The binding site on thioredoxin poses a mixed chemical problem. It is built largely from loops, where nonpolar side chains lie beside exposed backbone groups and a charged arginine, so an antibody must cover the greasy surface while compensating polar groups for the water they lose.

Thioredoxin sequence: MSDKIIHITDASFATEVLNASSPVLVDFWAAWCGPCKMIAPILDEVAEEYTGKLTIAKLNIDENPGTAPKYGIRGIPTLLLFKNGEVAATKVGALSKTQLKEFLDENL

Starting antibody Fv: VH: EVQLVQSGAEVKKPGSSVKVSCKASGGTFRYYIISWVRQAPGQGLEWMGGIILYFGTTNYAQKFQGRVTITADESTSTAYMELSSLRSEDTAVYYCAREHFTHNIDPDPIASWGQGTLVTVSS VL: NFMLTQPHSVSESPGKTVTISCTRSSGNIRANEVYWYQQRPGSAPTTVIYRNDERPSGVPDRFSGSIDSSSNSASLTISGLKTEDEADYYCQSQGSSPRNWVFGGGTKLTVL

Numbering runs sequentially along each chain, not by an antibody scheme. Antibody residues carry the prefix VH or VL, and unprefixed residues belong to thioredoxin. All structures and binding outcomes here are computational estimates, and none has been measured.

In the starting model, VH CDR-H2 and CDR-H3 cover the region around W32 and I76, VL CDR-L1 lies along the stretch from V87 to V92, and both chains meet at R74. Each mutant is compared with the parent sequence, meaning the best design up to that point.

## Mutant 1: VH I33→N

Predicted affinity is higher with VH I33→N. In CDR-H1, the isoleucine offers R74 only nonpolar contact, whereas asparagine forms a hydrogen bond to its backbone. Satisfying a main-chain polar group probably accounts for the gain, which comes even though VL E33 loses contact with T90. The replacement is carried forward.

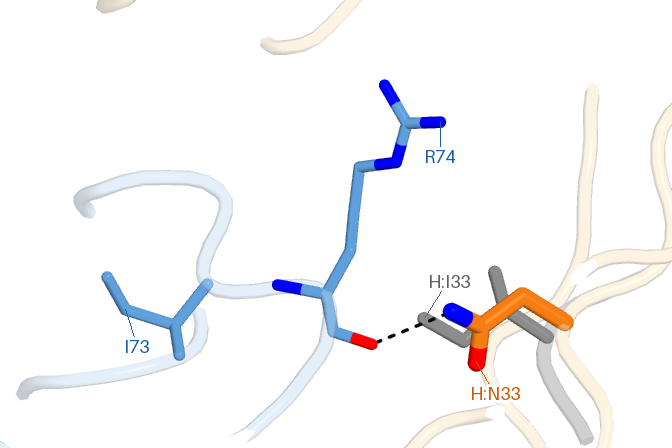
VH I33→N beside I73 and R74, with the old side chain in gray, the new one in orange and target residues in blue. Each close-up shows one of several predicted models, with close polar atoms joined by dashes; a bond that most other predictions lack is treated as absent in the text.

## Mutant 2: VL W101→D

The VL W101→D mutant is more likely to bind, by the model. The bulky CDR-L3 tryptophan only grazes R74, while aspartate forms a salt bridge with it. A carboxylate seems to suit the positive guanidinium group better than a loosely placed ring. VL R99 gives up its contact with G72, and this mutant becomes the parent sequence.

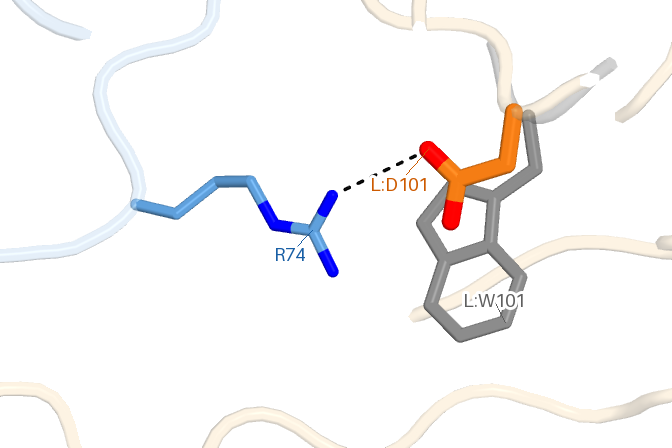
VL W101→D next to target R74.

## Mutant 3: VH S35→P + VH E99→R

Together, VH S35→P + VH E99→R lower the predicted affinity. The CDR-H3 glutamate has a salt bridge to R74 and the CDR-H1 serine brushes the same residue, but neither replacement keeps a stable hold on the target. Reversing the charge beside an arginine is a plausible cause, although proline may also strain the backbone, and their effects cannot be separated. Both are discarded.

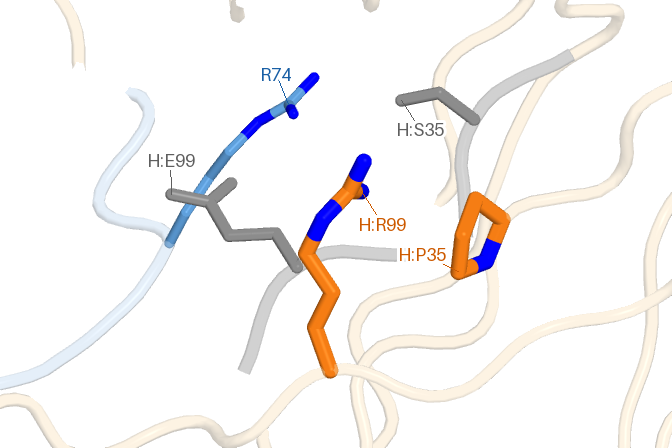
VH S35→P + VH E99→R, shown with target R74.

## Mutant 4: VH T102→L + VL Q94→E

VH T102→L + VL Q94→E leaves predicted affinity essentially unchanged. In CDR-H3, leucine keeps the threonine's contacts with W32 and P35 and also reaches C33 and I76. In CDR-L3, glutamate turns a hydrogen bond to R74 into a salt bridge. Both changes look favorable, so the contacts do not explain the flat result, though R74 may already have enough acidic partners. The parent sequence stands.

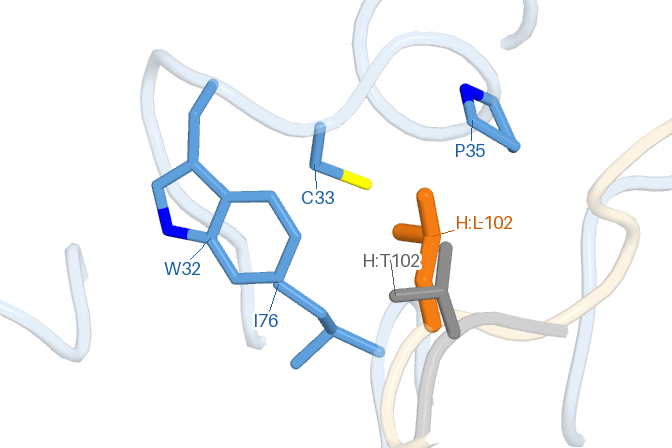
VH T102→L among target W32, C33, P35 and I76.

## Mutant 5: VL N28→D

With VL N28→D, the model finds binding about as likely as before. The CDR-L1 asparagine hydrogen-bonds to the backbone of A88, whereas aspartate has no persistent target contact. That bond appears to be worth little, perhaps because water can substitute for it. Asparagine is retained.

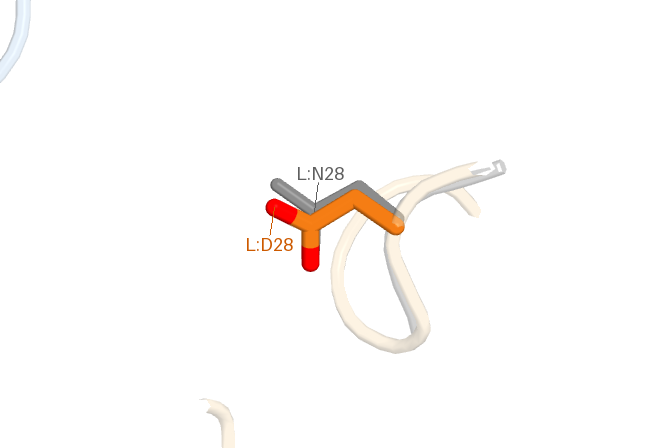
VL N28→D, with the old binder overlaid on the new pose and no target residue near enough to draw.

## Mutant 6: VH N104→G + VL Q94→S

Predicted affinity holds steady for VH N104→G + VL Q94→S. Glycine loses the asparagine's hydrogen bond to the A94 backbone and most of its contact with P35, while serine still hydrogen-bonds to R74. Elsewhere in CDR-H3, VH H103 gains a main-chain hydrogen bond with A94, and VH I105 settles against M38 and A94. These gains may offset the losses. Neither replacement is kept.

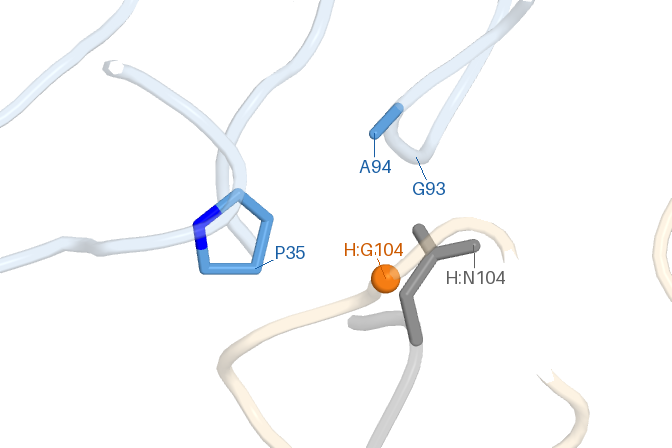
VH N104→G near target P35, G93 and A94.

## Mutant 7: VL N28→I + VL A31→E

By the model, VL N28→I + VL A31→E is about as likely to bind as the parent sequence. Both CDR-L1 positions disengage, giving up hydrogen bonds to A88 and T90 and contact with V87. Meanwhile VL R99 leaves the like charge of R74 and hydrogen-bonds to the G72 backbone. Either this shift compensates, or the lost contacts contribute little. The pair is not adopted.

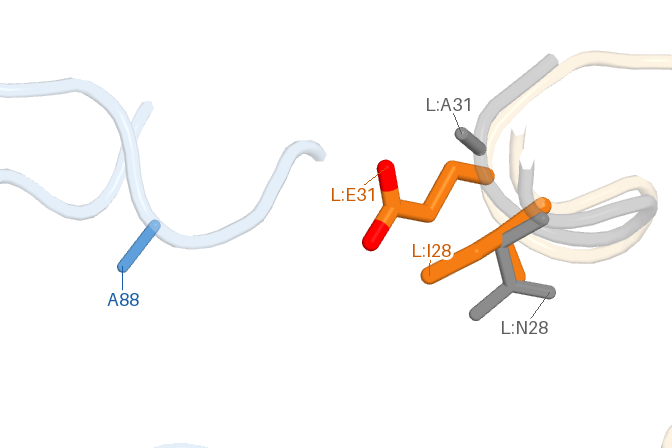
VL N28→I + VL A31→E near target A88, with the old binder overlaid on the new pose.

## Mutant 8: VL A31→Y + VL Q94→F

VL A31→Y + VL Q94→F makes no appreciable difference to predicted affinity. Tyrosine rests on A89 in place of the alanine's contacts with V87 and T90. Phenylalanine lies against R74 but cannot reproduce the glutamine's hydrogen bond. An aromatic face can be a reasonable neighbor for arginine, which may explain the tolerance. The parent sequence is unchanged.

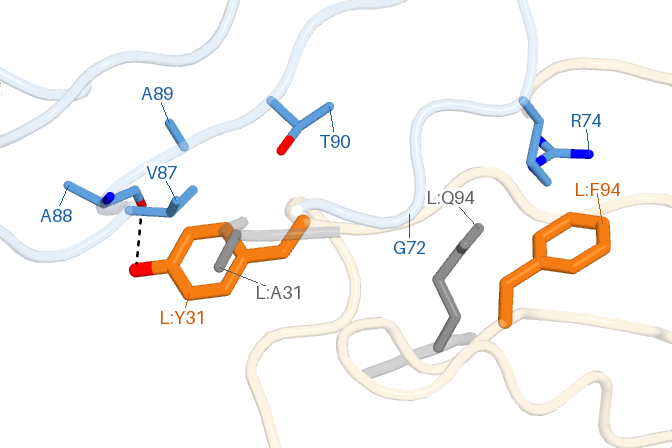
VL A31→Y + VL Q94→F with target G72, R74 and V87 through T90.

## Mutant 9: VH Y54→W

The model makes VH Y54→W less likely to bind. The CDR-H2 tyrosine leans on W32 and hydrogen-bonds to both W32 and D62. Tryptophan preserves the packing but not the polar interactions, and its larger ring apparently offers too little in return. The replacement is rejected.

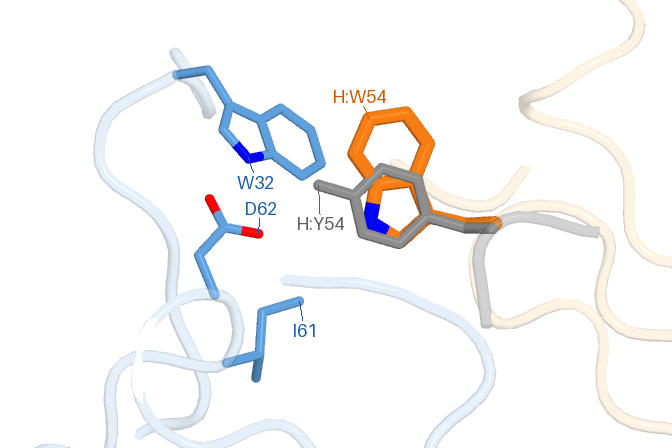
VH Y54→W beside target W32, I61 and D62.

## Mutant 10: VH F55→L

Predicted affinity is about the same after VH F55→L. This CDR-H2 phenylalanine covers a nonpolar patch formed by I61, A68 and P69, whereas the smaller leucine only skims I61, A68 and I73. VH T57 comes into contact with P69 and may make up part of the difference. Phenylalanine stays.

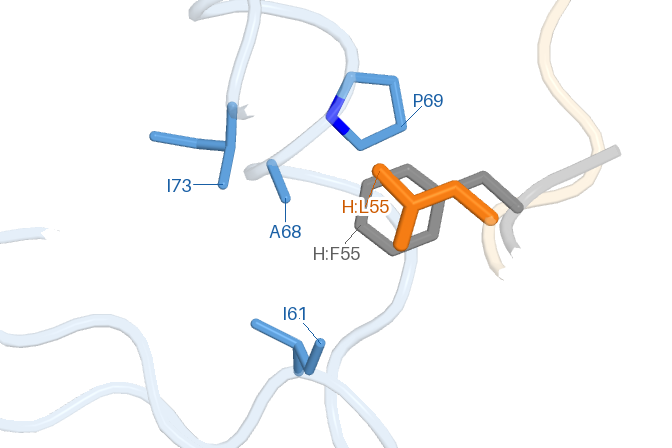
VH F55→L with target I61, A68, P69 and I73.

## Mutant 11: VH Y54→A

For VH Y54→A, predicted affinity is far lower. Alanine loses the hydrogen bonds to W32 and D62 along with the packing on W32, and VH H103 also loses contact with G75. The penalty exceeds that of tryptophan, which suggests that covering W32 matters apart from any hydrogen bonding. The mutant is set aside.

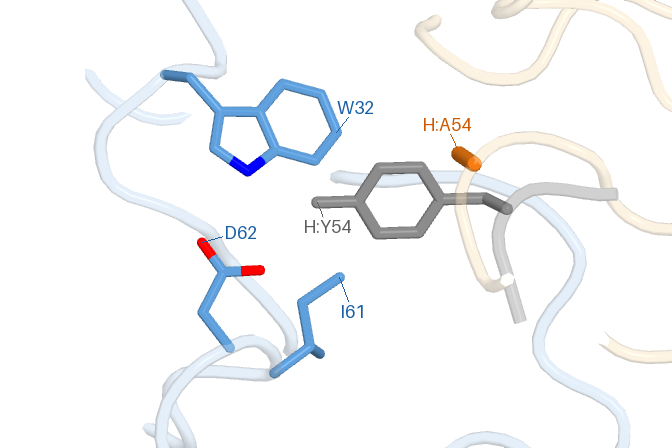
VH Y54→A beside target W32, I61 and D62.

## Mutant 12: VL S96→N

VL S96→N is neutral for predicted binding. The CDR-L3 serine makes only glancing contact with K70, Y71 and G72, and asparagine is similarly loose against Y71, G72 and T90. Neither side chain seems engaged enough to matter, and the accompanying loss of contact between VH T102 and W32 has no evident cost. Serine remains.

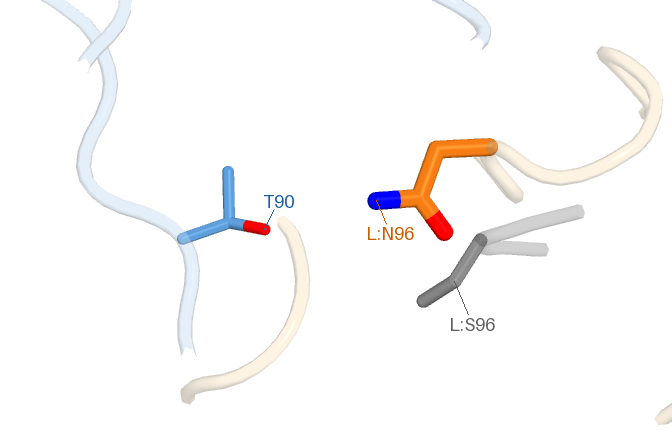
VL S96→N near target T90, with the old binder overlaid on the new pose.

## Mutant 13: VH Y54→I + VH T102→I

The double mutant VH Y54→I + VH T102→I is more likely to bind, by the model. VH I54 stays against W32 without the tyrosine's hydrogen bonds, and VH I102 touches W32 and P35 just as threonine does. The contacts alone therefore do not explain the gain. A more hydrophobic surface around W32 may outweigh the lost bonds, but neither replacement is tested alone. Both enter the parent sequence.

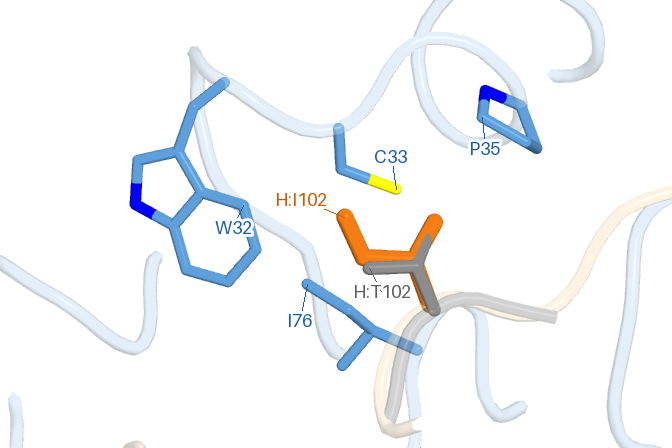
VH T102→I among target W32, C33, P35 and I76.

## Mutant 14: VH F101→Y

Predicted affinity falls with VH F101→Y. The CDR-H3 phenylalanine sits among W32, I61, R74, G75 and I76, and its backbone hydrogen-bonds to that of I76. Tyrosine keeps all of this and adds a hydrogen bond to the I73 backbone, while VH I52 loses contact with R74. Burying a hydroxyl in this largely nonpolar pocket may cost more than the new bond repays. Phenylalanine is kept.

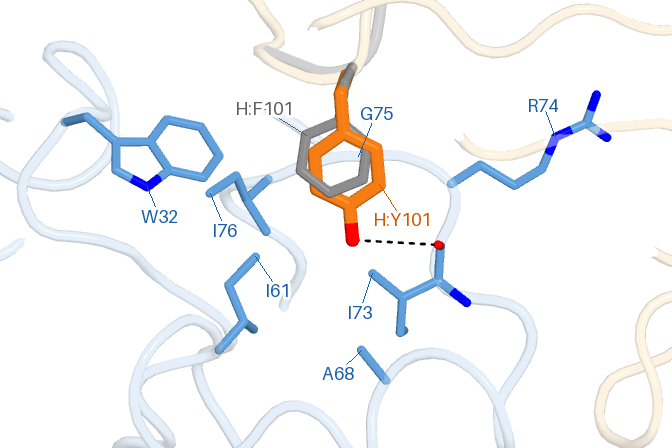
VH F101→Y surrounded by target W32, I61, A68 and I73 through I76.

## Mutant 15: VH I105→E + VL S97→I

VH I105→E + VL S97→I raises the predicted affinity. In CDR-H3, glutamate lies against P35, whereas the isoleucine contacts A94. In CDR-L3, the serine's hydrogen bond to the K70 backbone gives way to isoleucine packing against Y71 and G72. VL A31 also loses its bond to T90. Added nonpolar cover near Y71 could help, as could the changed fit beside P35, but the credit cannot be divided. Both replacements are carried forward.

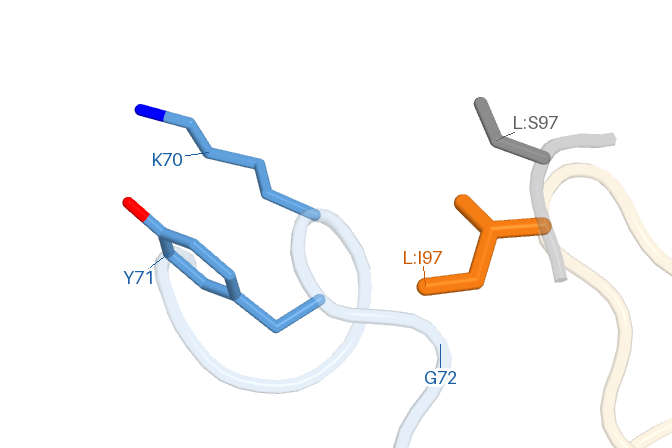
VL S97→I beside target K70, Y71 and G72, with the old binder overlaid on the new pose.

## The resulting design and the demands of the site

Mutant 15 ranks highest in the series, with a predicted affinity far above that of the starting Fv. It carries VH I33→N + VH Y54→I + VH T102→I + VH I105→E + VL S97→I + VL W101→D.

Final sequence: VH: EVQLVQSGAEVKKPGSSVKVSCKASGGTFRYYNISWVRQAPGQGLEWMGGIILIFGTTNYAQKFQGRVTITADESTSTAYMELSSLRSEDTAVYYCAREHFIHNEDPDPIASWGQGTLVTVSS VL: NFMLTQPHSVSESPGKTVTISCTRSSGNIRANEVYWYQQRPGSAPTTVIYRNDERPSGVPDRFSGSIDSSSNSASLTISGLKTEDEADYYCQSQGSIPRNDVFGGGTKLTVL

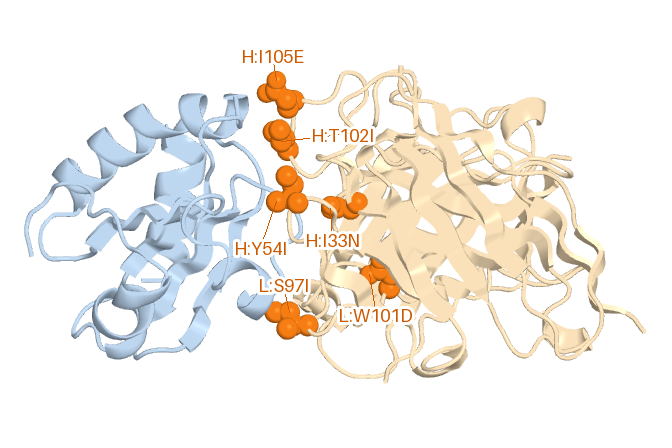
The whole final complex, with thioredoxin in pale blue, the Fv in pale orange and side chains that differ from the start as orange spheres.

The predictions favor a binder that gives R74 polar partners and the W32 region nonpolar ones. Around R74, that means carboxylates at VH 99 and VL 101 for the charged side chain, and an asparagine at VH 33 for the backbone. Around W32 and P35, they favor phenylalanine at VH 101 and the pair of isoleucines at VH 54 and VH 102, with VH F101 and VH H103 fastening CDR-H3 to the I76 backbone. Glutamate at VH 105 and isoleucine at VL 97 are likewise favored as a pair.

VL 28, VL 31, VL 94, VL 96, VH 55 and VH 104 tolerate the replacements tried, although several are tested only in combination. The model disfavors removing the bulk at VH 54 or enlarging it to tryptophan, adding a hydroxyl to VH F101, and combining arginine at VH 99 with proline at VH 35. Above all, it favors keeping W32 covered and the charge of R74 paired.